# A minibinder at the strand edge of a JAB domain

One isoleucine stands out on this JAB domain-containing protein from unclassified Candidatus Micrarchaeota. It lies on an exposed strand, offering a partner both its backbone for hydrogen bonds and its greasy side chain for packing. Here the partner is a 93-residue minibinder. All structures and effects on binding below are computed predictions, presumably reasonable but not measured.

Target sequence: MTHGTSEIGERKTKEDLKRLVETKVLVKSRPLLTALQASKNIFPDEFIGLFRGKWNGEAITIEELIIPPLSDYGNGFSSYAPWFIPPNTNSIGSFHSHPQGPARPSRQDLQHFASNGPVHFIAAPPFTIKSTACFDAKGKKIGFEMK

Starting binder sequence: QEVPVYKEPDEKALRRQLRLLLRILRSLLDEDDDDDDDDDEARAEYREAAEEMLNLPINESVEVHIGRYSARLEIFEVAGHVWLIVSIEDKNQ

This is the structural model for those sequences.
Amino acid sequence: MTHGTSEIGERKTKEDLKRLVETKVLVKSRPLLTALQASKNIFPDEFIGLFRGKWNGEAITIEELIIPPLSDYGNGFSSYAPWFIPPNTNSIGSFHSHPQGPARPSRQDLQHFASNGPVHFIAAPPFTIKSTACFDAKGKKIGFEMK
Amino acid sequence: QEVPVYKEPDEKALRRQLRLLLRILRSLLDEDDDDDDDDDEARAEYREAAEEMLNLPINESVEVHIGRYSARLEIFEVAGHVWLIVSIEDKNQ
């Protein structure tokens, strides 16, 4: 035993078992496909949106797209505007495009993810579900399932 | 420089959000393969929806229909910012 890590079968709680099973992220097709289409329509500018949905502690379900104000800085949402989110939007995550790719978070993205909900999506060209990646609030890549 | 991120409610920003949404809906209609003869009707529906969306008052909601799609929109003004919540549904589902 190298780390003093408890063996999985010996100290399991319901929370430990959920930790061994990755957090389930379910995505209704329309909010994600709408965000992907927005990304195509404003290319090469960056699209930024927020997601509404439900989180019951075990699964996150993405249900709606929120389009934030488009700033005077262009068609995309500037780094200042997305992180000024009013509390009554009830968003649980975010989406943004990387027009130049890859679908991986930048340092600024990681700062945003840490403060703005449990689930975050980045899409790169050609802006399909396959070119979209999902991350937790710490920037760890996680899986998602279409619903 | 950093201060102007927050502004009074900005109807111009709302119109940009709504125009983006209309482009999305039009793009979805153009991917629909079953309606070559419906181009004139779809264009009329699109123009009606666009006019309704562009005149939507802040803090109102509306459902608009364009071809096989419907969009339910909620527009909120909070802390001087306008936000758009969007649900798009495919009527053929």
């Amino acid at each position: 035993m190298t780390h003093g890590t408890s063996e999985i079968g010996e100290r399991k709680t319901k929370e430990d078992l959920k930790r061994l099973v990755e957090t389930k992220v379910l995505v209704k097709s329309r909010p994600l496909l709408t965000a992907l289409q927005a990304s195509k329509n404003i290319f090469p500018d960056e699209f930024i949106g927020l997601f509404r949905g439900k989180w019951n502690g075990e699964a996150i379900t993405i249900e709606e797209l929120i389009i934030p104000p488009l700033s005077d800085y262009g068609n995309g949402f500037s780094s200042y505007a997305p992180w000024f989110i009013p509390p009554n939007t009830n968003s649980i995550g975010s989406f943004h495009s990387h027009p130049q790719g890859p679908a991986r978070p930048s340092r600024q993205d990681l700062q945003h993810f840490a403060s703005n909900g449990p689930v975050h999506f980045i899409a790169a060209p050609p802006f399909t579900i396959k070119s979209t990646a999902c991350f937790d609030a710490k920037g760890k890549k996680i899986g998602f399932e279409m619903k | 420089q950093e201060v102007p991120v927050y502004k009074e409610p900005d109807e111009k920003a709302l119109r940009r959000q709504l125009r983006l949404l209309l482009r999305i809906l039009r793009s979805l209609l153009d991917e629909d393969d079953d309606d070559d003869d419906d181009d004139d009707e779809a264009r009329a529906e699109y123009r009606e929806a666009a006019e309704e969306m562009l005149n939507l008052p802040i803090n109102e909601s509306v459902e608009v229909h364009i071809g096989r799609y419907s969009a339910r929109l909620e527009i909120f003004e909070v802390a001087g910012h306008v936000w758009l919540i969007v649900s798009i549904e495919d009527k053929n589902q």

That isoleucine is the target's Ile67. The binder's third strand runs alongside it, pairing backbones with target Leu65 and Ile67. The binder's first helix lies against a target helix bearing Thr34, Gln37, Ala38 and Asn41, and reaches the target loop around Leu70. Each variant is built on the best design so far and compared with it.

## The helix and the paired strand

The first variant puts Ala13→Phe and Leu20→Asn in the binder's helix, and predicted binding goes down. Ala13 only grazes target Leu70, whereas Leu20 rests on target Ile42 and Phe47. A polar amide probably suits that oily patch poorly, but the variant has no reliable placement on the target, and neither edit can be blamed alone. Both are dropped.

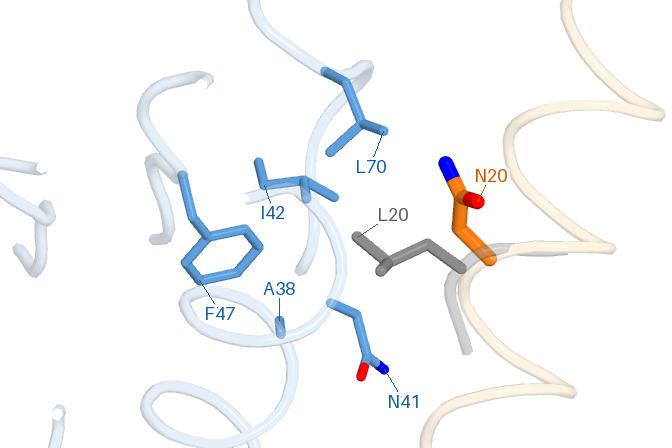
Leu20→Asn near target Ala38, Asn41, Ile42, Phe47 and Leu70, with the old side chain gray, the new one orange and target residues blue. Throughout, dashed lines are the polar contacts of just the one model drawn; the description keeps to bonds found in a majority of the models.

With Tyr6→Trp in a binder loop and Leu84→Phe in the third strand, modelled affinity is compromised. Trp6 makes only a faint contact with target Pro69, while Phe84 keeps leucine's backbone bond and packing with target Ile67. Elsewhere, binder Arg16 and Gln17 lose hydrogen bonds to the backbone of target Leu70 and Ile67. The added bulk may nudge the helix, and neither edit stays.

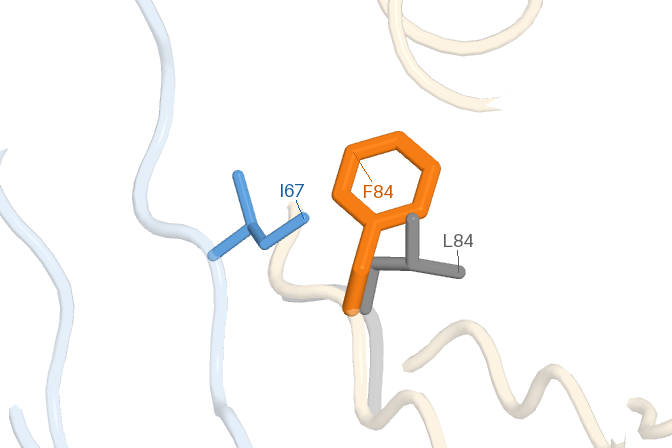
Leu84→Phe beside target Ile67.

Applied to the binder's helix, Leu20→Tyr and Ile24→Leu are predicted to be roughly neutral. Leu24 covers the same target Thr34, Gln37 and Ala38 as isoleucine, but Tyr20 trades target Ile42 and Phe47 for Leu70. Binder Leu28 gains packing against target Thr34, while binder Arg16, Gln17 and Arg23 lose hydrogen bonds. Gains and losses may cancel, and the starting design stands.

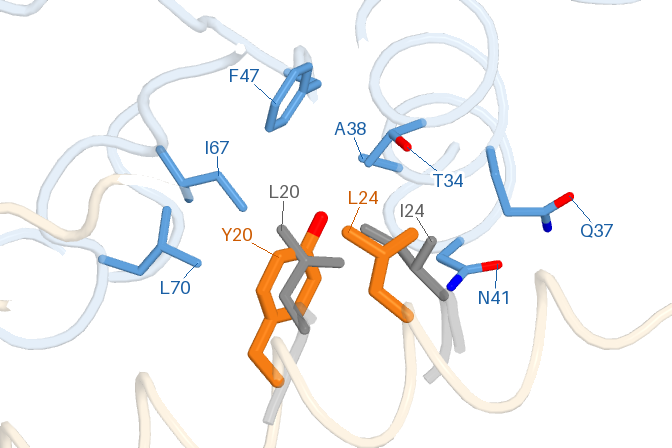
Ile24→Leu and Leu20→Tyr with target residues including Thr34, Gln37, Ala38, Phe47 and Leu70.

Ile85→Tyr in the binder's third strand sends expected binding down. Isoleucine lies against target Glu64 and Ile66, and its branched shape favors a strand. A long aromatic side chain may not fit there, although this variant's docking is too uncertain to show a clash. The edit is discarded.

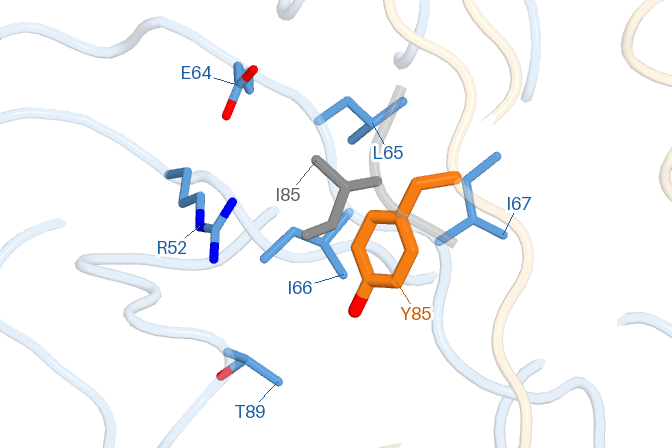
Ile85→Tyr, laid onto the earlier design's pose, near target Arg52, Glu64, Leu65, Ile66, Ile67 and Thr89.

Predicted affinity for Gln17→Leu, in the binder's helix, is reduced. Glutamine hydrogen-bonds to the backbone of target Ile67 and Pro68 and packs against Ile67 and Leu70. Leucine retains only the Ile67 packing, and binder Arg16 also loses its bond to Leu70. The exposed backbone seems to need a polar partner, so Gln17 stays.

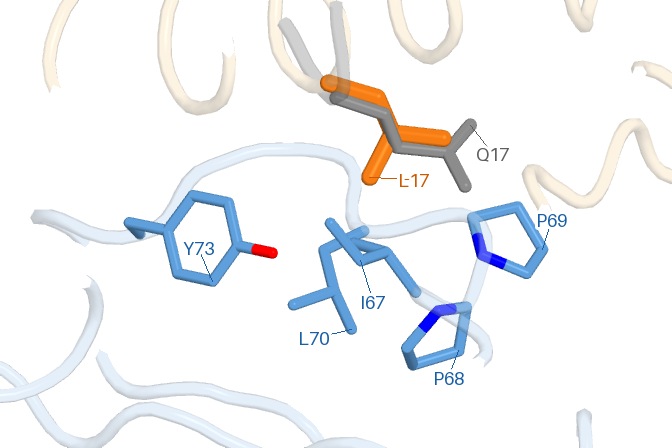
Gln17→Leu beside target Ile67, Pro68, Pro69, Leu70 and Tyr73.

Together, Leu28→Met in the binder's helix and Ile85→Val in its third strand are predicted to benefit binding. Leu28 brushes target Gln37, and the flexible methionine also reaches lightly toward Arg30 and Thr34. Valine keeps the strand-friendly branching and the contact with target Glu64, but gives up Ile66. These contacts do not clearly explain the gain or assign it to either edit. Both are carried forward.

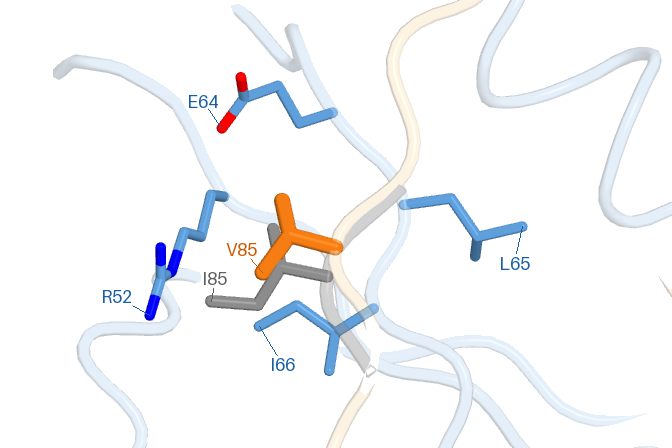
Ile85→Val beside target Arg52, Glu64, Leu65 and Ile66.

## The target's helix face and proline patch

Ile24→Ser in the binder's helix lowers computed binding. Isoleucine spans target Thr34, Gln37 and Ala38, while serine keeps only Gln37 and adds a hydrogen bond to Asn41. New contacts appear elsewhere, including a salt bridge from binder Lys12 to target Asp72, but they apparently cannot replace the lost nonpolar cover. Ile24 stays.

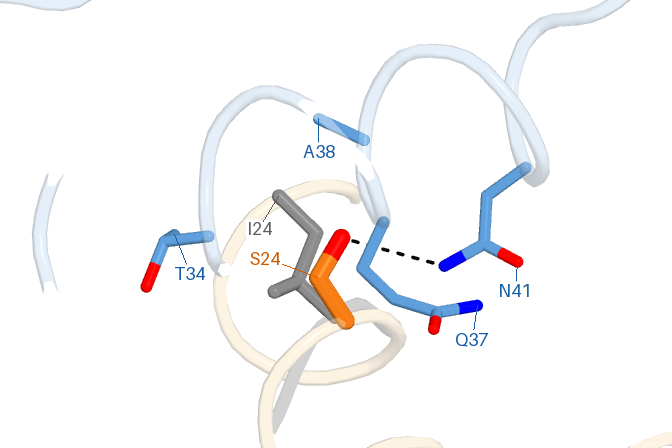
Ile24→Ser against target Thr34, Gln37, Ala38 and Asn41.

Modelled affinity improves with Trp83→Tyr in the binder's third strand. Tyrosine holds on to target Ile66, Pro68, Pro69 and Pro86 and lets go of Leu50 and Thr89. Aromatic rings sit well against prolines, and the smaller ring appears sufficient. The gain itself is hard to explain, since the polar links from binder Ser87 to target Glu64 and binder Asp90 to target Arg30 also vanish. Tyr83 joins the best design so far.

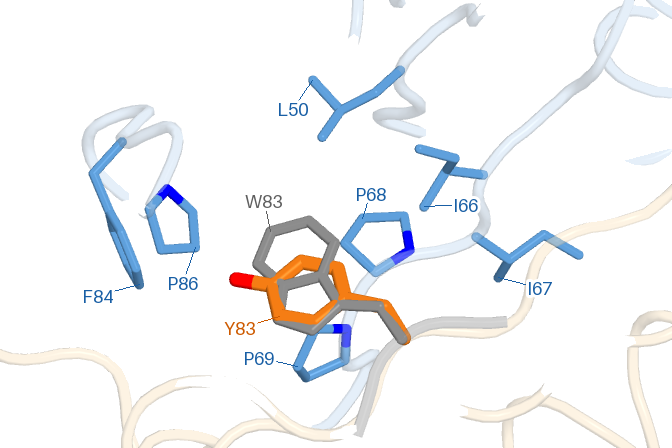
Trp83→Tyr among target residues including Leu50, Ile66, Pro68, Pro69 and Pro86.

Pairing Ile24→Ser with Ile88→Met, in the binder's third strand, is predicted to be detrimental. Ser24 bonds to target Asn41 but leaves Thr34, and Met88 meets target Arg30 just as isoleucine does. Binder Val86 also loses its packing against target Ile67. The result fits serine's earlier effect, though methionine's share is unknown, and neither edit is kept.

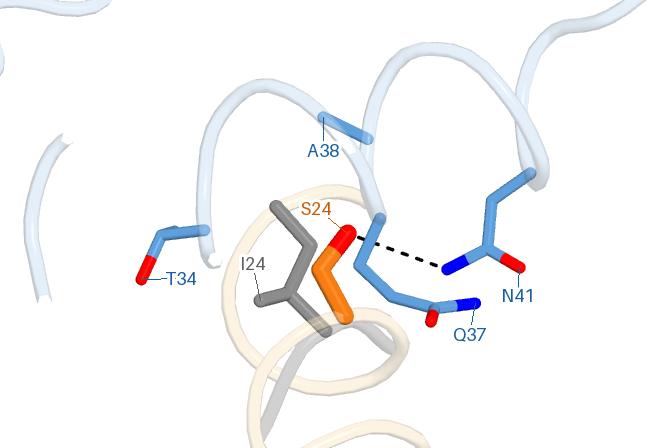
Ile24→Ser facing target Thr34, Gln37, Ala38 and Asn41.

Arg23→Ser in the binder's helix takes predicted binding up. The long arginine hardly meets target Asn41, whereas serine hydrogen-bonds to it through both backbone and side chain. A short hydroxyl group seems well placed for this amide, and here it leaves the packing of neighboring Ile24 intact. Ser23 is carried forward.

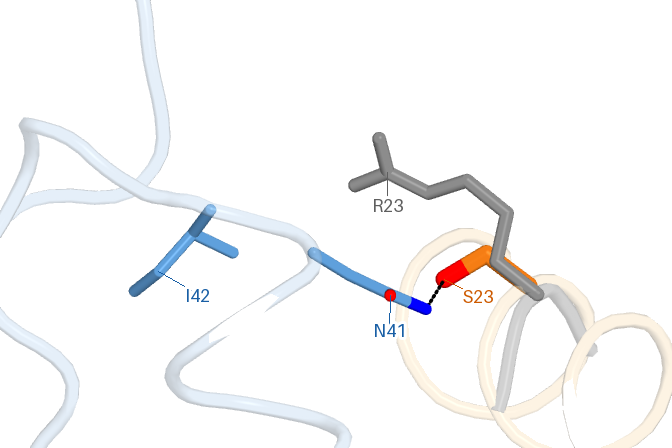
Arg23→Ser beside target Asn41 and Ile42.

On this new background, expected affinity with Ile24→Ser is compromised. Serine bonds to target Asn41 and the backbone of Ala38, but gives up isoleucine's packing against Thr34 and Ala38. Binder Arg16 also loses its salt bridge to target Asp72. Hydrogen bonds again look like a poor exchange for a hydrophobic fit, and the edit is dropped.

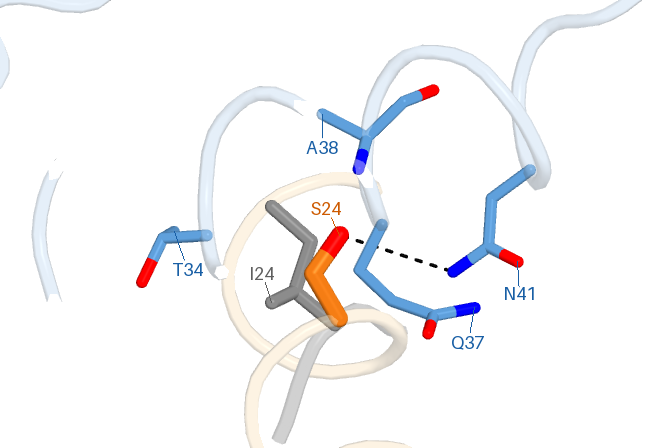
Ile24→Ser with target Thr34, Gln37, Ala38 and Asn41.

Combining Ile24→Ser with Tyr69→Phe, in the binder's second strand, is predicted to hurt binding. Phe69 settles against target Arg30, which tyrosine only skims. Ser24 once more exchanges packing with target Thr34 and Ala38 for a bond to Asn41. Any help from phenylalanine appears too small to compensate, so both edits are set aside.

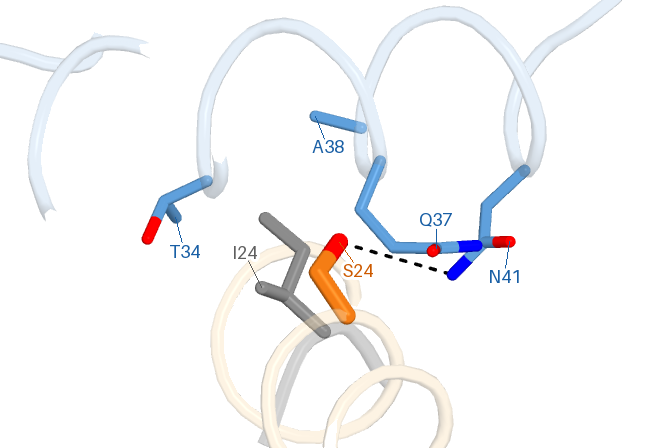
Ile24→Ser next to target Thr34, Gln37, Ala38 and Asn41.

## The interface center and its surroundings

Tyr83→Lys in the binder's third strand drives modelled binding sharply down. In the best design so far, tyrosine nestles among target Ile66, Pro68, Pro69, Pro86 and Thr89. Lysine finds no lasting partner, the binder shifts, and the backbone bond between binder Leu84 and target Ile67 breaks. This suggests that the ring anchors the strand in a way a flexible, charged chain cannot. Tyr83 stays.

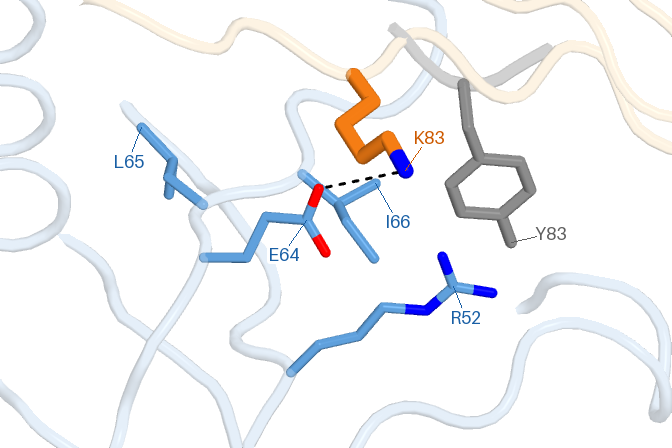
Tyr83→Lys, with the old binder laid onto the new pose, near target Arg52, Glu64, Leu65 and Ile66.

Computed affinity is weaker for Glu31→Asn in the binder's helix. Neither side chain holds a stable contact with the target, so direct contacts do not explain the result. Asparagine is a poorer helix former and removes a negative charge, either of which might matter indirectly. The edit is not kept.

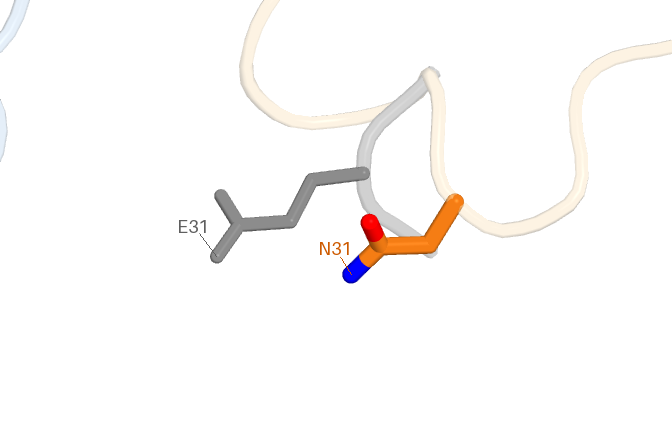
Glu31→Asn, with no target residue close enough to be drawn.

Ile24→Ser with Val64→Ala, in the binder's first strand, is predicted to be strongly detrimental. Serine again replaces packing against target Thr34 and Ala38 with hydrogen bonds. Position 64 has no consistent target contact before or after, so trimming it might instead loosen the binder's own fold, though that edit is never tested alone. Both are discarded.

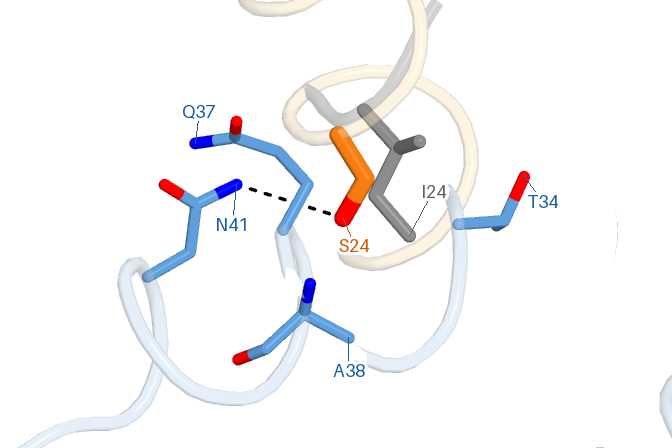
Ile24→Ser alongside target Thr34, Gln37, Ala38 and Asn41.

Leu20→Phe in the binder's helix brings predicted binding down. Phenylalanine touches the same target Ala38, Ile42, Phe47 and Leu70 as leucine. Despite some new packing elsewhere, binder Gln17 loses its packing against target Ile67, Pro68 and Pro69, so the ring may alter how the helix sits. Leu20 stays.

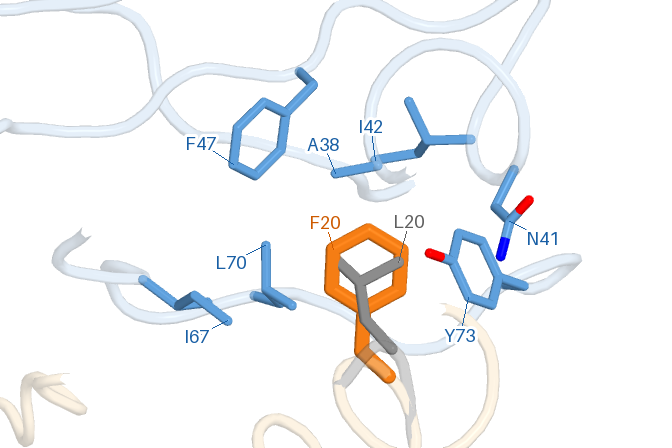
Leu20→Phe among target residues including Ala38, Ile42, Phe47, Ile67 and Leu70.

## The whole interface

The best design overall carries Arg23→Ser, Leu28→Met, Trp83→Tyr and Ile85→Val. It is predicted to bind far better than the starting design, and its interface is modelled with confidence.

Final binder sequence: QEVPVYKEPDEKALRRQLRLLLSILRSMLDEDDDDDDDDDEARAEYREAAEEMLNLPINESVEVHIGRYSARLEIFEVAGHVYLVVSIEDKNQ

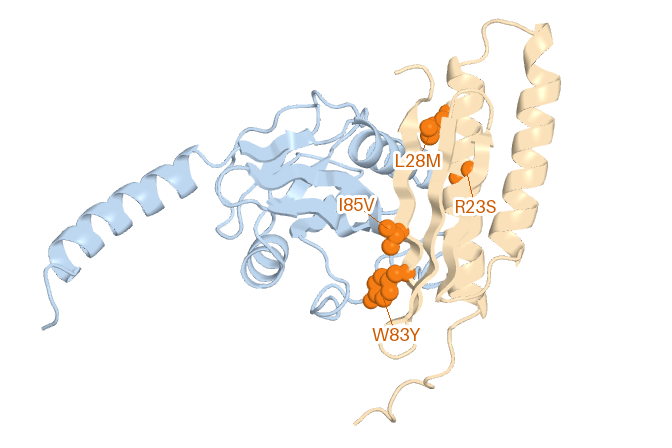
The final complex, with the target pale blue, the binder pale orange and side chains that differ from the start as orange spheres.

The predictions favor a binder that pairs a strand with target Leu65 and Ile67, here through the backbones of Val86 and Leu84. Binder position 83 wants an aromatic ring against the target's prolines, with tyrosine preferred to tryptophan. A compact, branched residue suits position 85, although valine's gain is seen only together with Met28.

On the binder's helix, they favor glutamine at 17 to bond with exposed target backbone, leucine at 20 for the patch around target Ile42 and Phe47, and serine at 23 for target Asn41. Position 24 wants an aliphatic side chain such as isoleucine to cover target Thr34 and Ala38.

They argue against lysine at binder position 83, serine at 24, leucine at 17, phenylalanine at 20, tyrosine at 85 and asparagine at 31. In these models, polar groups serve best where they meet the target's polar atoms without giving up the hydrophobic packing next door.